# Side-chain swaps in an Fv against an ECF sigma factor

The starting design was an antibody Fv modelled against a mostly helical surface of an actinomycete RNA polymerase sigma-70 factor of the ECF subfamily. All structures and outcomes here were computed, and none was tested experimentally.

Target, possibly a single domain: MVELNRAVAVSMAQGPAAALRIVDELAAAGALSTSHLLPTVRGELLTRVGRTDEARTELERSVRLCGNERERVVLVSKLAVSDSPSRPWRPS

Starting design: VH: QVQLVESGGGLIQPGGSLRLSCAASGFTVSEYWMSWVRQAPGKGLEWVSVIISSTKIGYADSVKGRFTISRDNSKNTLYLQMNSLRAEDTAVYYCARIKSGQLILAYWGQGTLVTVSS VL: QSALTQPPSASGSPGQSVTISCTGTSSDVEKYNDVSWYQQHPGKAPKLMIYEDSIRLSGVPDRFSGSKSGNTASLTVSGLQAEDEADYYCSSRPKGKLRLVFGGGTKLTVL

Co-folded model of the target and the binder:
Amino acid sequence: MVELNRAVAVSMAQGPAAALRIVDELAAAGALSTSHLLPTVRGELLTRVGRTDEARTELERSVRLCGNERERVVLVSKLAVSDSPSRPWRPS
Amino acid sequence: QVQLVESGGGLIQPGGSLRLSCAASGFTVSEYWMSWVRQAPGKGLEWVSVIISSTKIGYADSVKGRFTISRDNSKNTLYLQMNSLRAEDTAVYYCARIKSGQLILAYWGQGTLVTVSS
Amino acid sequence: QSALTQPPSASGSPGQSVTISCTGTSSDVEKYNDVSWYQQHPGKAPKLMIYEDSIRLSGVPDRFSGSKSGNTASLTVSGLQAEDEADYYCSSRPKGKLRLVFGGGTKLTVL
Repeated sequence: MVELNRAVAVSMAQGPAAALRIVDELAAAGALSTSHLLPTVRGELLTRVGRTDEARTELERSVRLCGNERERVVLVSKLAVSDSPSRPWRPS
Repeated sequence: QVQLVESGGGLIQPGGSLRLSCAASGFTVSEYWMSWVRQAPGKGLEWVSVIISSTKIGYADSVKGRFTISRDNSKNTLYLQMNSLRAEDTAVYYCARIKSGQLILAYWGQGTLVTVSS
Repeated sequence: QSALTQPPSASGSPGQSVTISCTGTSSDVEKYNDVSWYQQHPGKAPKLMIYEDSIRLSGVPDRFSGSKSGNTASLTVSGLQAEDEADYYCSSRPKGKLRLVFGGGTKLTVL
């Protein structure tokens, strides 16, 4: 969690590509493997760098892991946006 | 359409070296996590290596120090450099593309046979 | 070292169901992440069937189902058909490691 919060801050300060390197290292380490938060952040960063097919894969995993119905609705709407590169990602 | 085509297999003596190639089409190889998996004749699947990035790479213990995974983005190709080959390295070698963010092998090539024999 | 144990063979008659198990060799089920299942026909590359324990890849018939309870994952093939005769491998990632483990494989025979 601390490292995931750091990646979000790096995204705001240095851009999504720098943050994606941090998140990829967390994923490679196997961190947060049962939490929807890692694929949520990774999917949003991938959207911002224009890697929309990968972003969709991550956001679909996030929806499957998410136990909160209100939060799941937000993620489903982000899946619809991830098919279009026209909307910038925003932290929620 | 995603395609992976392995090449570079063949017959080599023990102690020799061989470089396998996996030519990718339908996607950019540097954007995905990629893996090598091998299968000895009549045997099961054995994971060999994974590349996440140029600085984040995993190897099976049986190949550490002898095999090197890499990629050339200008040729959209994944490589496996195999040194100090042994008879137990005899196998069909598959390259695979990983489903984003997880070690799940969603797309496979058809394989290339490496035979290590005197 | 952790391993995934599968029965070496399984069989059933056409139209019946068969279940293939995949068990971690450690008593600690938290040592492995989600399980995936691969099908391999003779002379062919493996094909991903199931991932995240129970999610069918698009195009995989719904007669293939996966589940996990404790340290054992199961692949169930219902309504067996002749083309289901193949080798089946489970795989998983040991937690906290950048590596992948395959089970030893199960040869499914349709009688």

Numbering runs sequentially along each chain. Binder residues are marked VH or VL, and all others belong to the target.

VH Trp33, VH Ile52, VH Lys56, VL Arg93 and VL Leu98 gathered around target Ala27 and Ala28. CDR-H3 lay across Arg42, Glu54, Thr57 and Arg61, while acidic VL residues paired with Arg61 and Arg64. Each mutant was compared with the baseline, meaning the best design up to that point.

## VH S100D

VH Ser100 hydrogen-bonded to Arg42 and rested against Glu54 and Thr57. Following the swap to aspartate, the predicted complex was far less stable. No reliable pose emerged, but a carboxylate would plausibly be unwelcome beside Glu54.

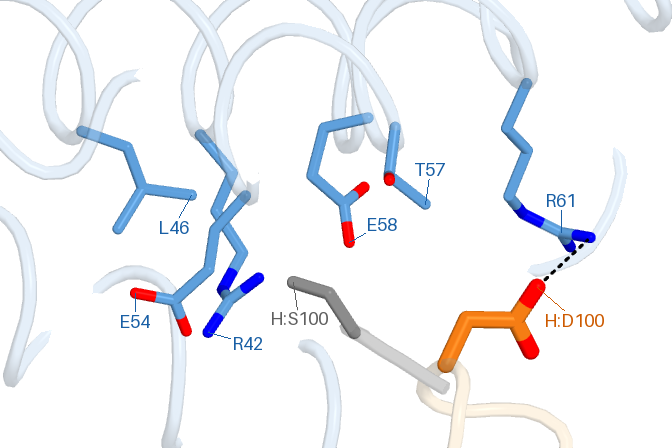
VH S100D, with the old side chain gray, the new one orange, and target residues including Arg42, Glu54 and Thr57 blue. Only one of the repeated predictions is pictured each time, with dashes for its possible hydrogen bonds; some don't hold up in repeat predictions, and the text doesn't count them.

## VL L98Y

VL Leu98, in CDR-L3, sat against Ala28. Introducing tyrosine sharply lowered predicted affinity. The Fv could not be placed with confidence, perhaps because the ring needed more room than this spot offered.

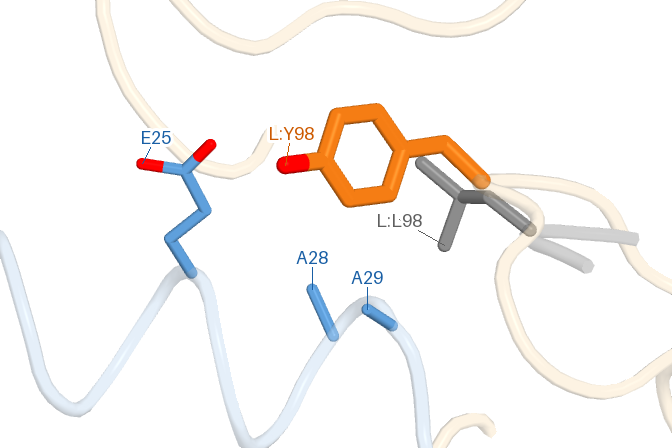
VL L98Y beside target Glu25, Ala28 and Ala29.

## VH S100P

Proline replaced VH Ser100, the hydrogen-bond partner of Arg42. The swap decreased predicted affinity and left the pose uncertain. Proline lacks a hydroxyl and restricts the backbone, and either could have mattered.

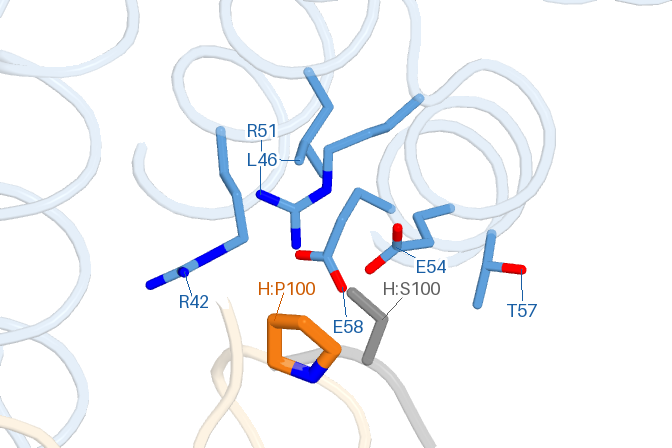
VH S100P near target Arg42, Glu54 and Thr57.

## VH Y32V/K56M/K99R and VL N33Y

VH Tyr32 touched Glu54, VH Lys56 touched Ala28, VH Lys99 touched Thr57, and VL Asn33 grazed target Ser33. This mutant was predicted to bind about as well as the baseline and was not kept.

VH Met56 added contact with Glu25, and VL Tyr33 lay against target Ser33 while hydrogen-bonding to the Gly30 backbone. However, VH Val32 hardly reached the target, VH Arg99 brought positive charge near Arg64, and VL Asp34 lost its salt bridge to Arg61. Gains and losses may have cancelled.

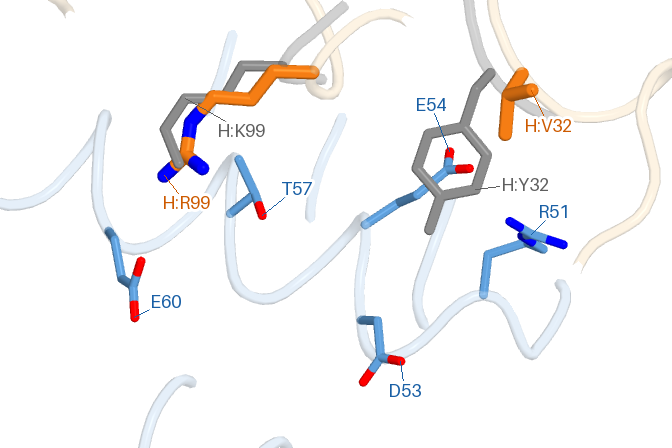
VH K99R and Y32V with target Arg51, Glu54 and Thr57.

## VH S100K

Lysine took the place of VH Ser100 among Arg42, Glu54 and Thr57. The modelled complex became far less stable, with no dependable pose. Since both charges and proline had fared poorly, the site probably favored serine's small, neutral, hydrogen-bonding side chain.

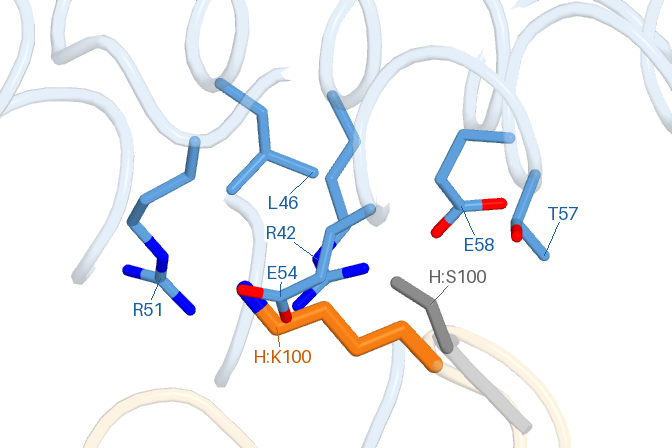
VH S100K laid onto the baseline pose, near target Arg42, Glu54 and Thr57.

## VH G101P

VH Gly101, in CDR-H3, only skimmed Ala27, Arg42 and Glu58. Introducing proline greatly raised predicted affinity, and this mutant became the baseline.

The ring settled against Ala27 and Arg42, although VH Ser100 eased away from Thr57. Proline probably filled space that glycine had left empty, and it may also have stiffened the loop in a suitable shape.

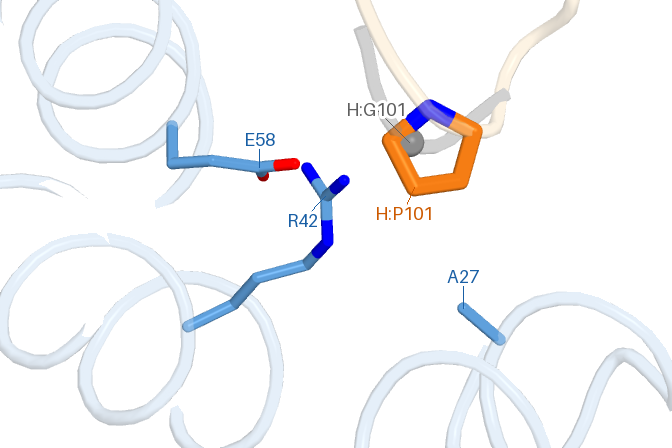
VH G101P with target Ala27, Arg42 and Glu58.

## VL N33D

VL Asn33, in CDR-L1, had no consistent target contact in this baseline. Introducing aspartate left predicted affinity essentially unchanged, and the swap was dropped. VL Asp33 formed a salt bridge with Arg61, which already had two acidic partners and may have gained little from another.

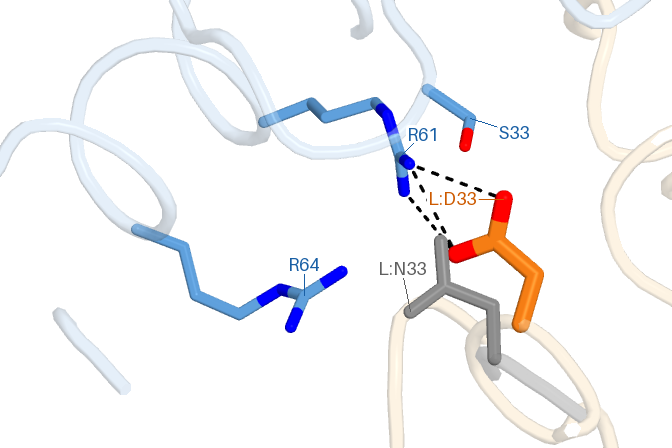
VL N33D with target Ser33, Arg61 and Arg64.

## VH Q102L

VH Gln102, in CDR-H3, leaned on Arg61. The leucine mutant was expected to bind about the same and was set aside. Leucine made the same contact, suggesting that this baseline did not need the amide.

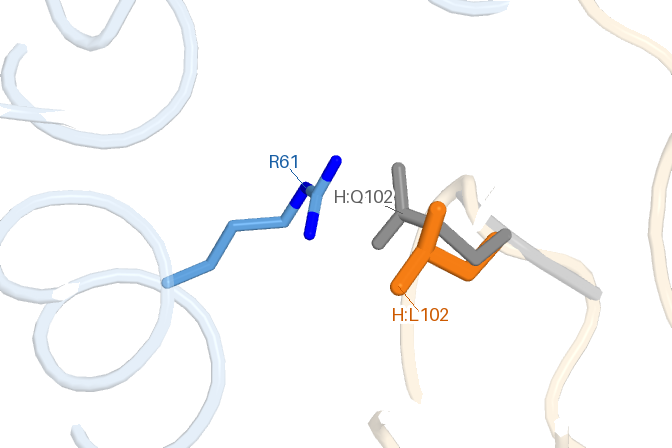
VH Q102L beside target Arg61.

## VL S54T

VL Ser54, in CDR-L2, made no lasting contact with the target. Following the swap to threonine, the computed complex was about equally stable, so the baseline stood. Threonine likewise found no partner, which probably explained the indifference.

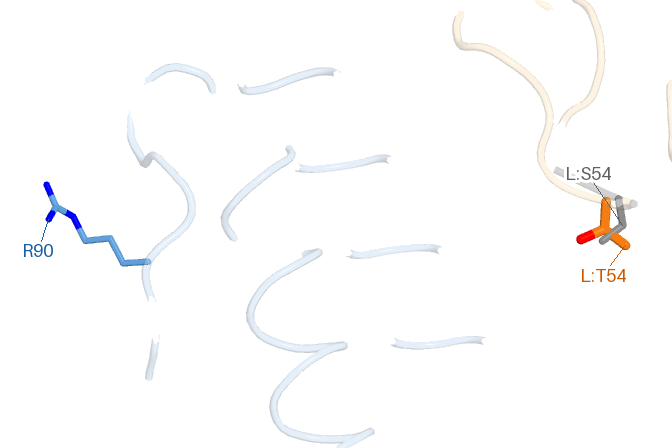
VL S54T with target Arg90.

## VH S100M and VL N33H/D34T/S54D

VH Ser100 now only brushed Thr57 and Glu58, while VL Asp34 formed salt bridges with Arg61 and Arg64. VL Asn33 and VL Ser54 had no regular partners. Together, the swaps greatly decreased predicted affinity.

VH Met100 lay against Thr57 and Arg61, VL Asp54 paired with Arg64, and VH Tyr32 gained a hydrogen bond to Glu54. But VL His33 and VL Thr34 made only glancing contacts, and VL Tyr51 and VL Ile55 let go of Glu60. Losing the CDR-L1 acid or enlarging VH Ser100 could have been responsible, though neither was isolated here.

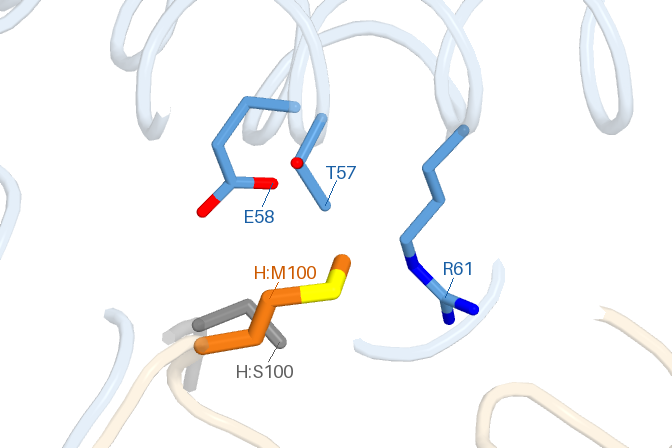
VH S100M with target Thr57, Glu58 and Arg61.

## VH T55N and VL E52Q/R56D/R93F

VL Glu52 formed salt bridges with Arg61 and Arg64, and VL Arg93 hydrogen-bonded to the backbone of Ala27 and Ala28. VH Thr55 grazed Glu25, and VL Arg56 had no stable contact. Introducing these swaps cut predicted affinity steeply.

No trustworthy pose remained. Glutamine cannot form salt bridges and a phenyl ring cannot replace arginine's hydrogen bonds, so two anchors were probably removed at once.

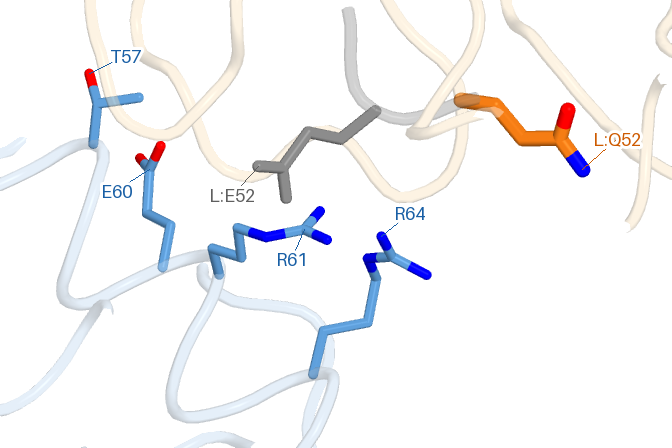
VL E52Q laid onto the baseline pose, near target Glu60, Arg61 and Arg64.

## VH I98V and VL D53N/R56T/L98K

VH Ile98, VL Asp53 and VL Leu98 lightly touched Glu54, Arg64 and Ala28 respectively, while VL Arg56 had no steady partner. This mutant was predicted to bind far worse.

VL Lys98 pressed against Ala28, VL Asn53 still grazed Arg64, and neither VH Val98 nor VL Thr56 held a contact. The Fv shifted, and VH Trp33 lost its hydrogen bond and packing with Asp24. Some of the replaced residues may have supported the pose indirectly, but the contacts did not show which.

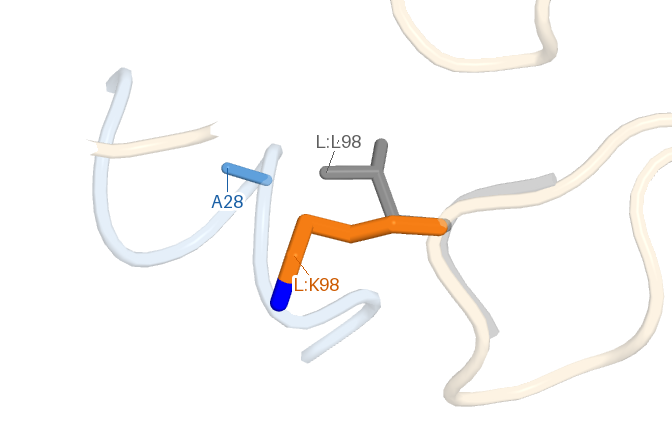
VL L98K beside target Ala28.

## VL R93Y

VL Arg93, in CDR-L3, hydrogen-bonded to the Ala27 and Ala28 backbone. Following the swap to tyrosine, the predicted complex was much less stable.

VL Tyr93 merely brushed Arg61, and the Fv moved. VL Ile55 gained contact with Arg64, but VH Lys56 lost its packing with Glu25, VL Asp34 its salt bridge to Arg64, and VL Tyr51 its hydrogen bond to Glu60. Arginine can donate hydrogen bonds to several carbonyls at a helix end, which had probably fixed the Fv's orientation.

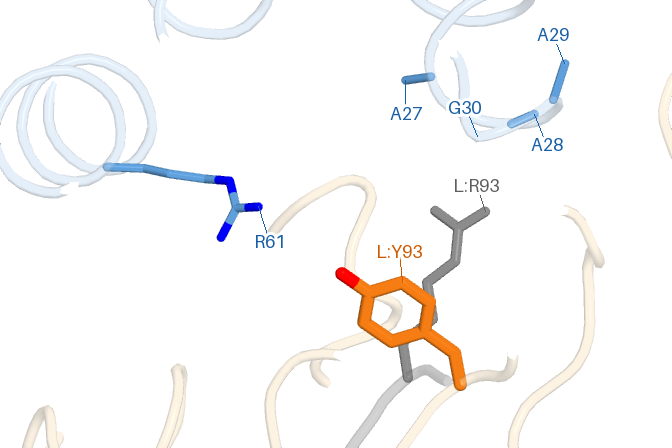
VL R93Y with target Ala27, Ala28 and Arg61.

## VH I52V

VH Ile52, in CDR-H2, rested on Ala28. Introducing valine raised predicted affinity, and the swap joined VH G101P in the baseline. Valine touched the same residue, so the contacts did not explain the gain, though the smaller side chain may have fitted more easily.

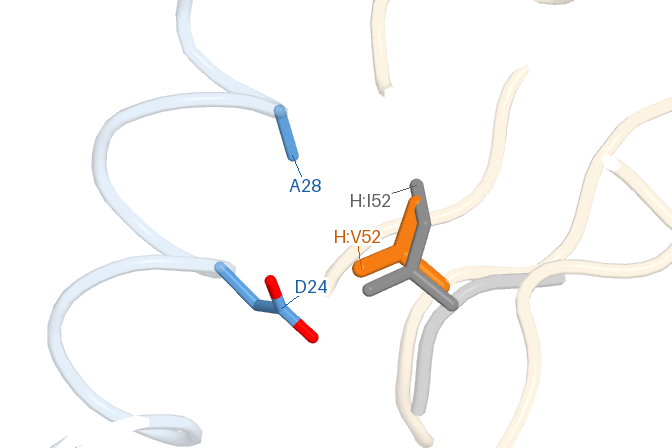
VH I52V with target Asp24 and Ala28.

## VH K56T and VL V29G/N33E/D34P

VH Lys56 lay against Glu25 and Ala28, and VL Asp34 paired with Arg61. VL Val29 and VL Asn33 had no persistent contacts. Introducing the four swaps increased predicted affinity, and all were kept.

VH Thr56 hydrogen-bonded to Glu25. VL Glu33 took over the salt bridge to Arg61, which VL Pro34 hardly touched, and VL Gly29 stayed off the target. VL Lys95 came close to the like-charged Arg61. The new hydrogen bond and relocated acid may have outweighed that repulsion, but no single swap could be credited.

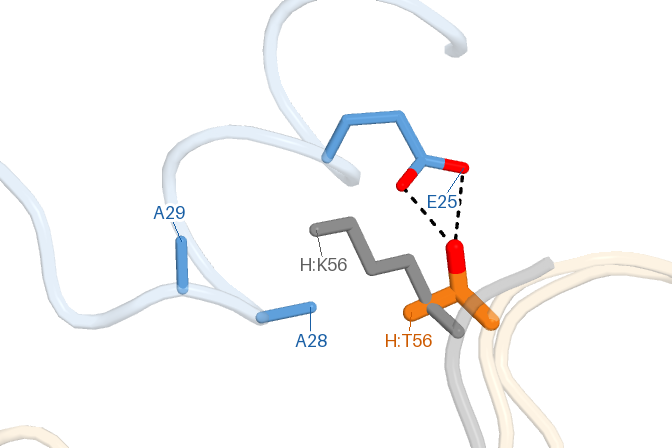
VH K56T with target Glu25, Ala28 and Ala29.

## VH I52V/K56T/G101P and VL V29G/N33E/D34P together

The best design carried these six swaps. It had a confidently modelled interface and was predicted to bind far better than the start.

Final design: VH: QVQLVESGGGLIQPGGSLRLSCAASGFTVSEYWMSWVRQAPGKGLEWVSVIVSSTTIGYADSVKGRFTISRDNSKNTLYLQMNSLRAEDTAVYYCARIKSPQLILAYWGQGTLVTVSS VL: QSALTQPPSASGSPGQSVTISCTGTSSDGEKYEPVSWYQQHPGKAPKLMIYEDSIRLSGVPDRFSGSKSGNTASLTVSGLQAEDEADYYCSSRPKGKLRLVFGGGTKLTVL

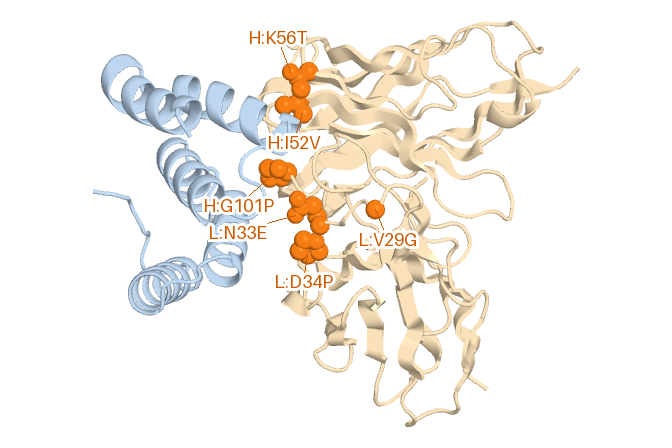
The final complex, with the target pale blue, the binder pale orange and the changed side chains as orange spheres.

## What the predictions favored

Around Ala27 and Ala28, the predictions favored compact nonpolar residues at VH Pro101 and VH Val52, with VL Arg93 holding the target backbone. VH Trp33 and VL Leu98 completed that patch. The target's acids were met by hydrogen-bond donors and bases: VH Trp33 at Asp24, VH Ser53 and VH Thr56 at Glu25, VH Lys99 at Asp53, VH Arg97 at Glu54, and VL Tyr51 at Glu60. Arg61 and Arg64 suited acidic partners, namely VL Glu52 plus one acid in CDR-L1, where adding a second beside it brought no clear gain.

The changes to avoid were charge or proline at VH Ser100, and tyrosine at VL Arg93 or VL Leu98. Neutralizing the acids facing Arg61 also looked costly, although that evidence came only from combined swaps.